Client: An arginine sits in a loop of this target, a bacterial response regulatory domain-containing protein, with a valine beside it and a phenylalanine on a nearby loop. I have a 77-residue minibinder for that site.

The target: MDGKHVVLVGHCGPDSFILTHAVRSAVPDAHVSLNTDEKQLWQSPADLLLVNRVLDGWYEDDSGLRLIREARKRGVPAMLISNFPEAQTEAEQAGASPGFGKSEVRSDKARRAIRSALGLEESGDADA

The starting binder: GKTYTEAEARRIMEKMEEDGKRAIRAAKTKKAKRAIFKKALKAKRAFLLEASRSVPIDVLSVRSDFKEELHDVVEAN

Predicted starting complex, target first:
Amino acid sequence: MDGKHVVLVGHCGPDSFILTHAVRSAVPDAHVSLNTDEKQLWQSPADLLLVNRVLDGWYEDDSGLRLIREARKRGVPAMLISNFPEAQTEAEQAGASPGFGKSEVRSDKARRAIRSALGLEESGDADA
Amino acid sequence: GKTYTEAEARRIMEKMEEDGKRAIRAAKTKKAKRAIFKKALKAKRAFLLEASRSVPIDVLSVRSDFKEELHDVVEAN
Repeated sequence: MDGKHVVLVGHCGPDSFILTHAVRSAVPDAHVSLNTDEKQLWQSPADLLLVNRVLDGWYEDDSGLRLIREARKRGVPAMLISNFPEAQTEAEQAGASPGFGKSEVRSDKARRAIRSALGLEESGDADA
Repeated sequence: GKTYTEAEARRIMEKMEEDGKRAIRAAKTKKAKRAIFKKALKAKRAFLLEASRSVPIDVLSVRSDFKEELHDVVEAN
């Protein structure tokens, strides 16, 4: 399965380093890139966006939830990165896949969330 | 450079967060609040870089909602 493309949207350097590790733990061959400029965000295809709730970079505003809504309109899979449950609820209501926060970054839950959002089924099974 | 324990680094980050919130609440304009927010983030990032030499950075990150907490204090007005 060649390279899923995962884009880290609006994260600082240290956080993007941690999130890159989390993505590669879930999908070892994933291509991970960092976006810090809204003008460039929609110019390349992405299989999944990991969108910070409070954006770091050159965006119209600080709102990751706004970008989650935009991703939904464009048909690009996305999840919100936030430790705040109410923000995760709002993101899911806007069409995001279930996300996680930095407090959960090393958990099996985060790994499964990434894989599920990419449509990957390792084991498991399916009750078809 | 300086060596930190996990507990020491966590305490320093918690204090930075508390100090940042206090300073933001005390500032009288949104412009001043955002300036304090950016300064606090810069200080946190510098500390993360230094502390990561002795404490795993993901351990430090799971201990703090720093940016989200301070941002919400800025926008609460």

Consultant: The structures are computed rather than measured, as is every verdict on whether a mutation strengthens, weakens or maintains binding.

Client: What about I57R+E68L? Binder loop residue I57 rests on target P14. E68, in the binder's third helix, forms a salt bridge with target R53, hydrogen-bonds to S82 and the N83 backbone, and touches F84.

Consultant: It is predicted to be deleterious, and has no reliable placement on the target. Leucine cannot replace glutamate's polar bonds, which may explain it, though I57R could contribute.

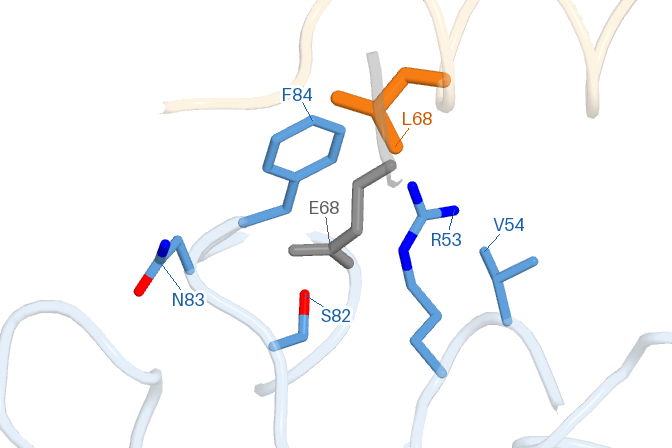
E68L overlaid on the earlier pose near target R53, S82 and F84, with the old side chain gray, the new one orange and target residues blue. Each close-up shows one of several predicted models, with close polar atoms joined by dashes; the text goes by what most predictions agree on, which may be fewer bonds.

Client: And E69W+H71A+D72V, in the same helix? E69 grazes target F84, H71 lies against V54, and D72 pairs with R53.

Consultant: This candidate underperforms in silico, and its position is uncertain. Losing both a charge partner for target R53 and a ring over V54 is a plausible cause.

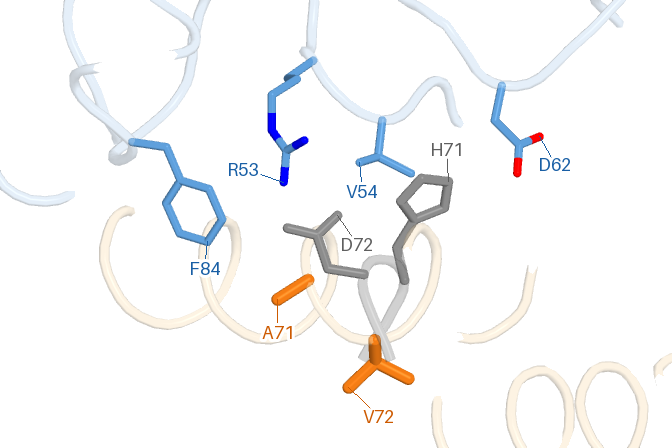
H71A and D72V overlaid on the earlier pose near target R53 and V54.

Client: R45N+E68G? R45, in the binder's second helix, touches target C12 and pairs with D56, while E68 holds R53 and S82.

Consultant: That is a predicted loss, with no dependable pose. Neither replacement can form a salt bridge, and glycine may also loosen the helix.

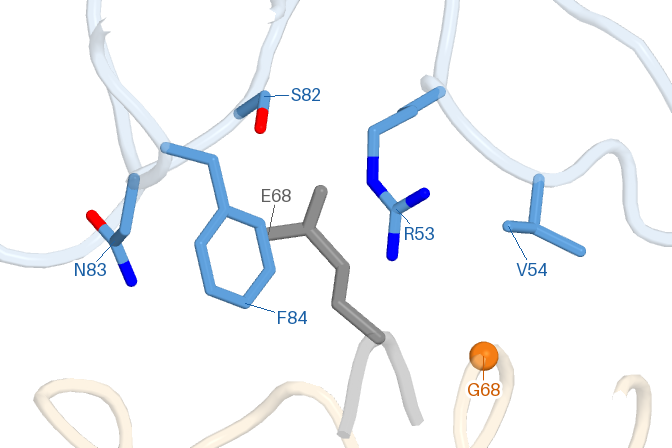
E68G near target R53, S82 and F84.

Client: What happens with E17K+F37W, in the binder's first and second helices? Neither original residue keeps contact with the target.

Consultant: It is expected to be a much stronger binder and becomes the best design so far. W37 reaches target V54, while K17 makes no lasting contact. Binder D58 stops nestling against target R106, and E68 loses its bond to the N83 backbone. The larger ring probably buries more of the valine, but the two mutations are not separated.

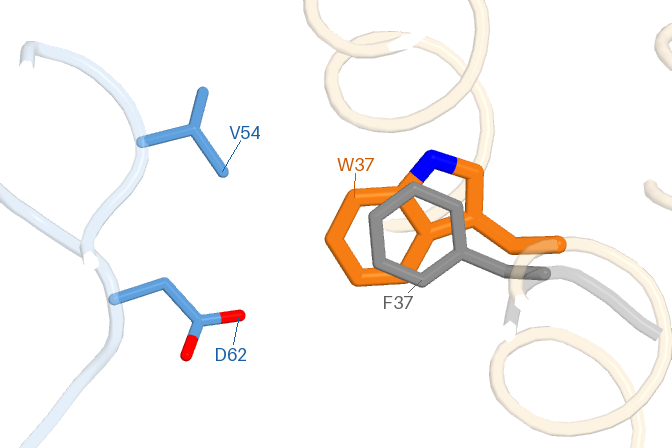
F37W near target V54 and D62.

Client: On that background, E14L+K42A+L60P? Binder E14 and K42 have no stable target contacts. L60, early in the third helix, touches target D15, I18 and K102.

Consultant: This is predicted to be beneficial, so all three carry forward. P60 keeps only target I18, and L14 and A42 engage nothing. Binder D65 gains contact with target F84, while E68 sits less snugly against S82. Proline often suits the start of a helix, but the contacts do not clearly explain the gain.

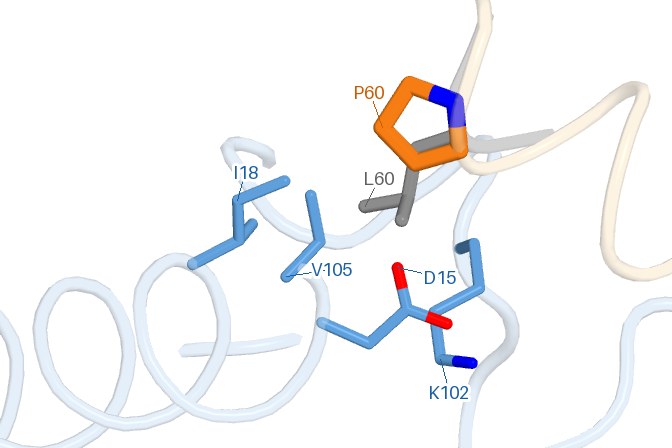
L60P near target D15, I18 and K102.

Client: S64D+H71F? Binder S64 skims target K102. H71 now touches V54 and hydrogen-bonds to D62.

Consultant: The result is a large predicted loss. D64 pairs with target K102 but approaches the like-charged D15. F71 keeps V54 and loses the D62 bond, and binder S61 loses its bond to target N83. Repulsion and missing hydrogen bonds may outweigh the new salt bridge.

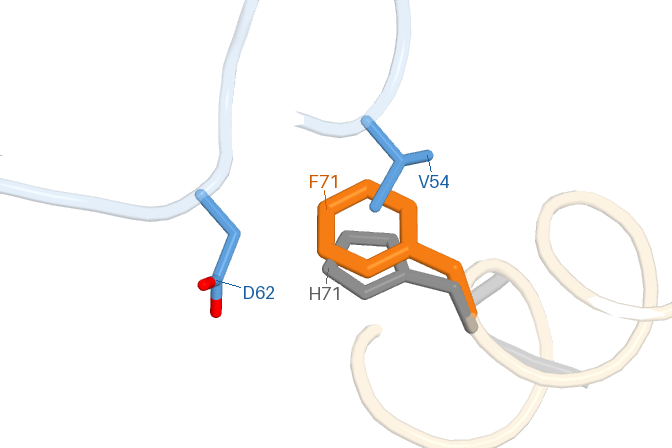
H71F near target V54 and D62.

Client: How does S61E+E68F fare? S61, in the binder's third helix, hydrogen-bonds to target N83 and touches S103. E68 still binds R53 and S82, beside F84.

Consultant: It underperforms badly in silico, without a credible docking position. A ring might seem a good neighbor for target F84, but it cannot satisfy R53 or S82. Glutamate may also crowd the serine's space.

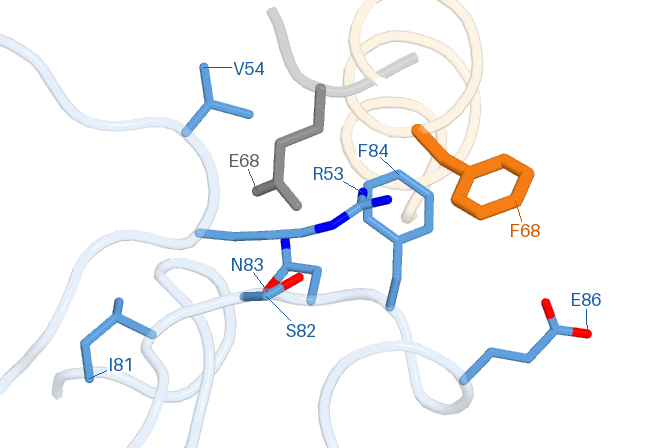
E68F overlaid on the earlier pose near target R53, S82 and F84.

Client: W37M+H71K? Both binder rings contact target V54, and H71 also bonds to D62.

Consultant: It is expected to be a far weaker binder, and its placement is unresolved. Lysine could in principle pair with target D62, but two flexible chains probably cover V54 less well than two flat rings.

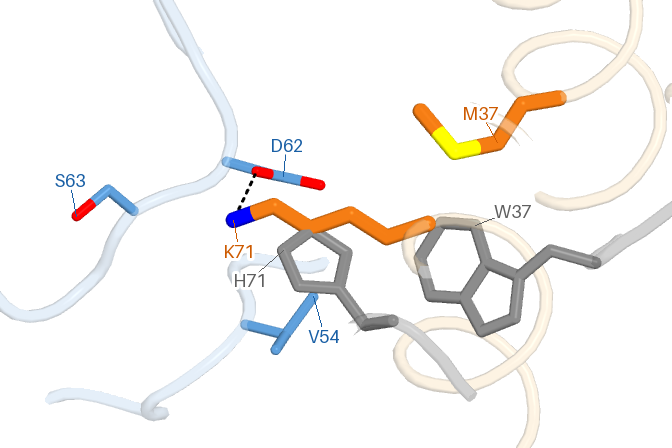
W37M and H71K near target V54 and D62.

Client: And W37F+K38N? That returns the residue against target V54 to phenylalanine and changes a binder lysine with no regular target contact.

Consultant: It is predicted to be strongly deleterious. Neither new residue engages the target, and binder D65 fits less closely against target N83 and F84. This supports the idea that tryptophan's reach matters, although K38N prevents a clean comparison.

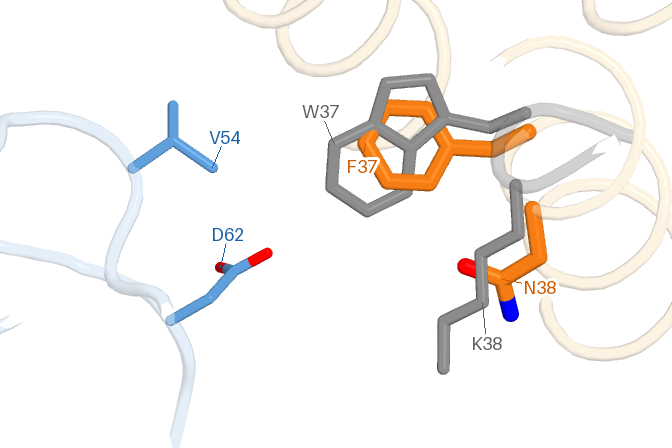
W37F and K38N near target V54 and D62.

Client: S61Y+E68L? These replace the binder's hydrogen-bond partners for target N83 and S82, the latter also paired with R53.

Consultant: The predicted loss is large, and no trustworthy pose emerges. Tyrosine keeps a hydroxyl but carries it much farther out, and leucine has no charge, so both polar attachments probably suffer.

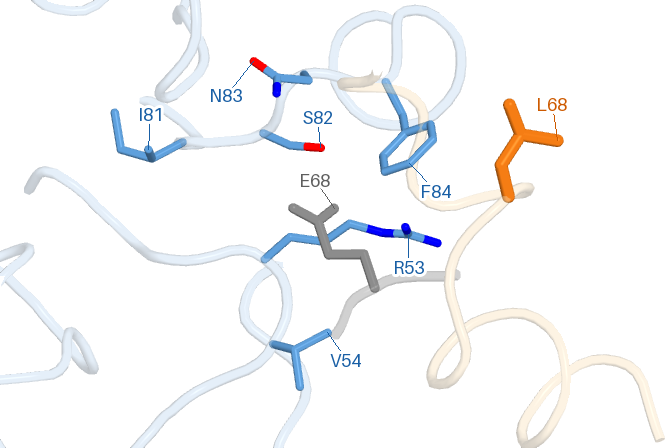
E68L overlaid on the earlier pose near target R53, S82 and N83.

Client: What about S64A+K67F+D72Q? Binder S64 brushes target K102, K67 lies along V54 and hydrogen-bonds to its backbone, and D72 pairs with R53.

Consultant: The candidate underperforms by a wide margin in silico, with its position in doubt. Phenylalanine cannot donate that hydrogen bond, and glutamine lacks the negative charge. Either could be responsible.

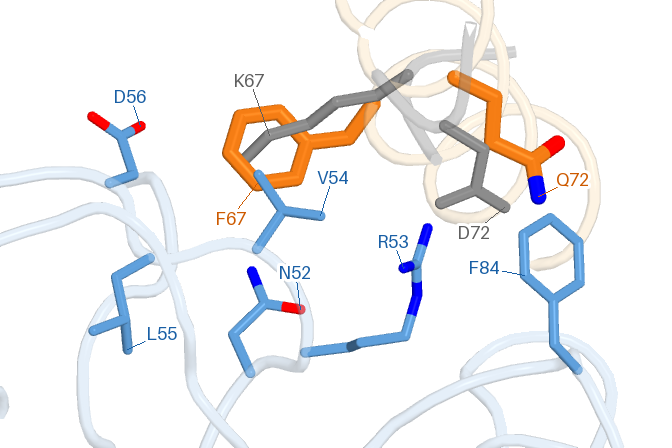
K67F and D72Q near target R53, V54 and D56.

Client: P60N+D72E? Binder P60 sits against target I18, and D72 forms a salt bridge with R53.

Consultant: Expect a much weaker binder, with no convincing modelled pose. Glutamate preserves the charge, so its extra length may be a problem. Alternatively, polar asparagine may be a poor match for target I18.

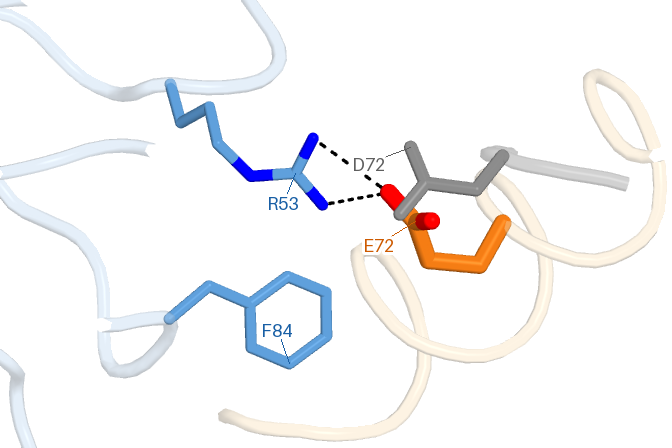
D72E near target R53 and F84.

Client: D65L+D72K? D65, in the binder's third helix, hydrogen-bonds to target N83 and touches F84. D72 is R53's partner.

Consultant: This pair is predicted to be highly deleterious and cannot be placed reliably. Leucine gives up the hydrogen bond, and lysine would likely repel target R53.

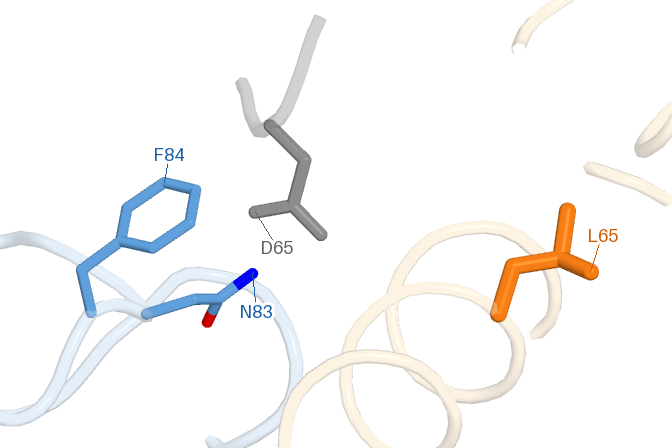
D65L overlaid on the earlier pose near target N83 and F84.

Client: K67P+E68F? These binder neighbors hold the backbone of target V54 and the side chains of R53 and S82.

Consultant: It brings a large predicted loss and an uncertain pose. Both sets of polar bonds become impossible, and proline in mid-helix probably distorts the binding surface.

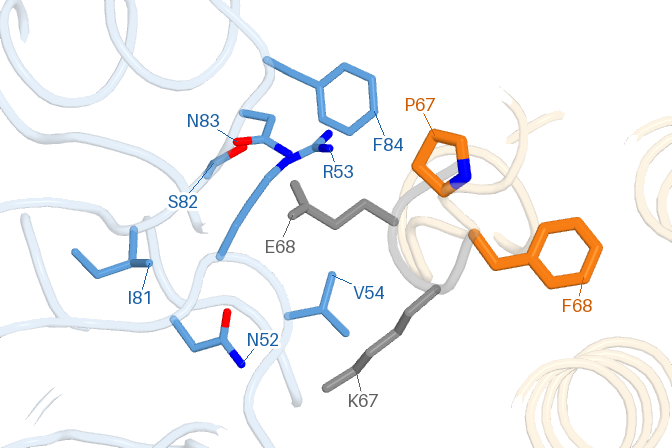
K67P and E68F overlaid on the earlier pose near target R53, V54 and S82.

Client: K38R+R45Y, in the binder's second helix? In the best design so far, neither residue has a lasting target contact.

Consultant: This candidate outperforms it in silico and takes its place. Y45 just brushes target P14, and R38 makes no consistent contact. A ring suits a proline surface, but so light a touch hardly explains the gain.

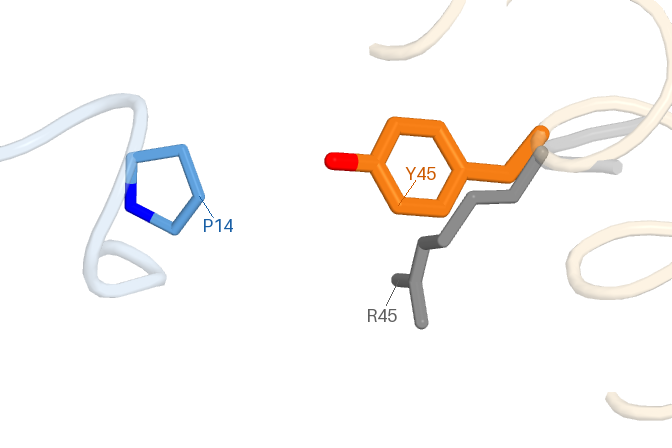
R45Y near target P14.

Client: From there, S61K+E68D+E69D? Binder S61 now bonds to target N83 and the S103 backbone, and touches K102. E68 holds R53 and S82, and E69 leans on F84.

Consultant: It is expected to be a far weaker binder, lacking a well-defined pose. The aspartates keep their charge but may fall short of their partners, while lysine brings bulk and positive charge near target K102.

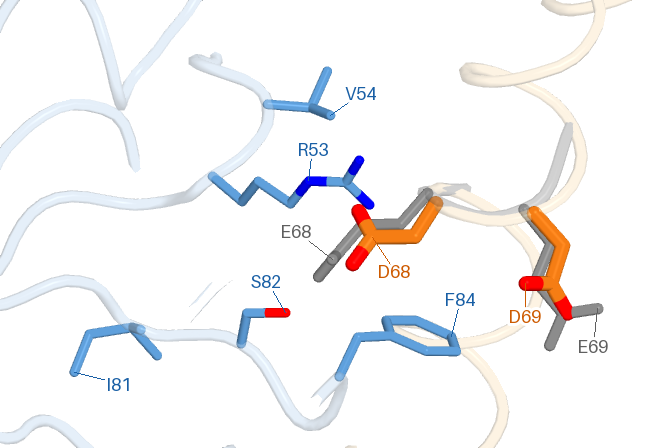
E68D and E69D overlaid on the earlier pose near target R53, S82 and F84.

Client: S61A+R63F+E68D? Binder S61 bonds to target N83 and S103, R63 pairs with D15, and E68 with R53.

Consultant: The predicted loss is again large, with no secure placement. A hydroxyl and a positive charge disappear while the acid shortens, so three polar attachments are probably weakened together.

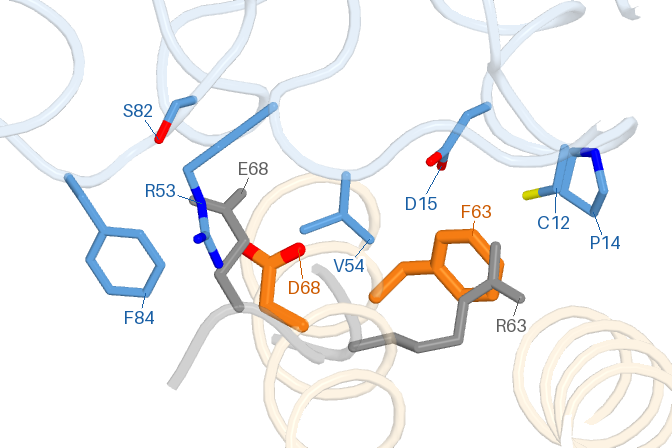
R63F and E68D near target D15, R53 and S82.

Client: And R34V+S61A? R34, in the binder's second helix, forms a salt bridge with target D62, and S61 has those two hydrogen bonds.

Consultant: It is predicted to be deleterious. A61 still touches target K102 and S103 but loses both bonds, and V34 makes no lasting contact. Alanine seems to fit, so the missing polar interactions at either position are the likely cost.

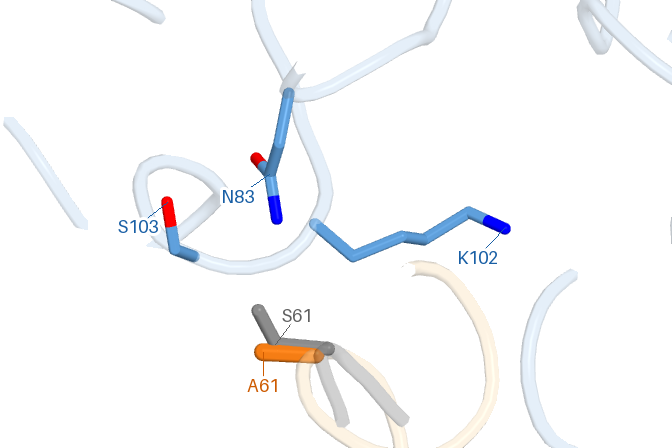
S61A near target N83, K102 and S103.

Client: Y45W+D58E+S61W? Binder Y45 grazes target P14, loop residue D58 skims K102 and S103, and S61 bonds to N83 and S103.

Consultant: It underperforms heavily in silico, and the binder shifts. W45 meets target C12 and P14, and E58 pairs with R106, but W61 engages nothing. Binder P60, K67 and E69 lose their respective contacts with target I18, D56 and F84. Tryptophan may be too large for the serine's place, and the new contacts apparently do not compensate.

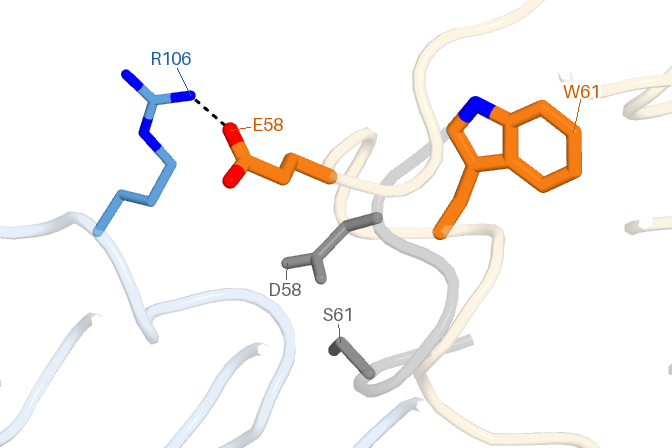
D58E and S61W near target R106, with the old binder overlaid on the new pose.

Client: Which design comes out best overall?

Consultant: The one carrying E14L+E17K+F37W+K38R+K42A+R45Y+L60P. It is expected to be a much stronger binder than the starting design, and its interface is predicted with confidence.

Its sequence: GKTYTEAEARRIMLKMKEDGKRAIRAAKTKKAKRAIWRKALAAKYAFLLEASRSVPIDVPSVRSDFKEELHDVVEAN

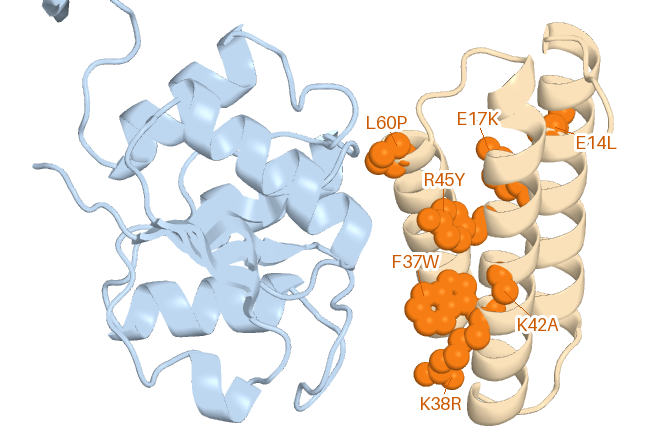
The final complex, with the target pale blue, the binder pale orange and side chains that differ from the start as orange spheres.

Client: So what does this target want from a binder?

Consultant: The predictions favor a polar third helix with nonpolar support. Target R53 is best served by two acids, binder E68 and D72, with E68 also bonding to S82. Every candidate changing either one loses its reliable pose, even when the charge is kept. Target V54 favors cover from binder W37 and H71, with K67 bonding to its backbone and pairing with D56.

Around that center, the predictions favor a small hydroxyl at binder position 61 for target N83 and S103, D65 for N83 and F84, and E69 against F84. Binder R63 and R34 supply positive charges for target D15 and D62, and P60 gives I18 a compact nonpolar neighbor.

They argue against replacing those polar partners with hydrophobic residues, adding bulk at binder position 61, trading away the tryptophan at 37, placing an acid near target D15 or putting proline in mid-helix. Since every candidate combines mutations, these preferences are inferred from patterns, and no single residue's contribution is established.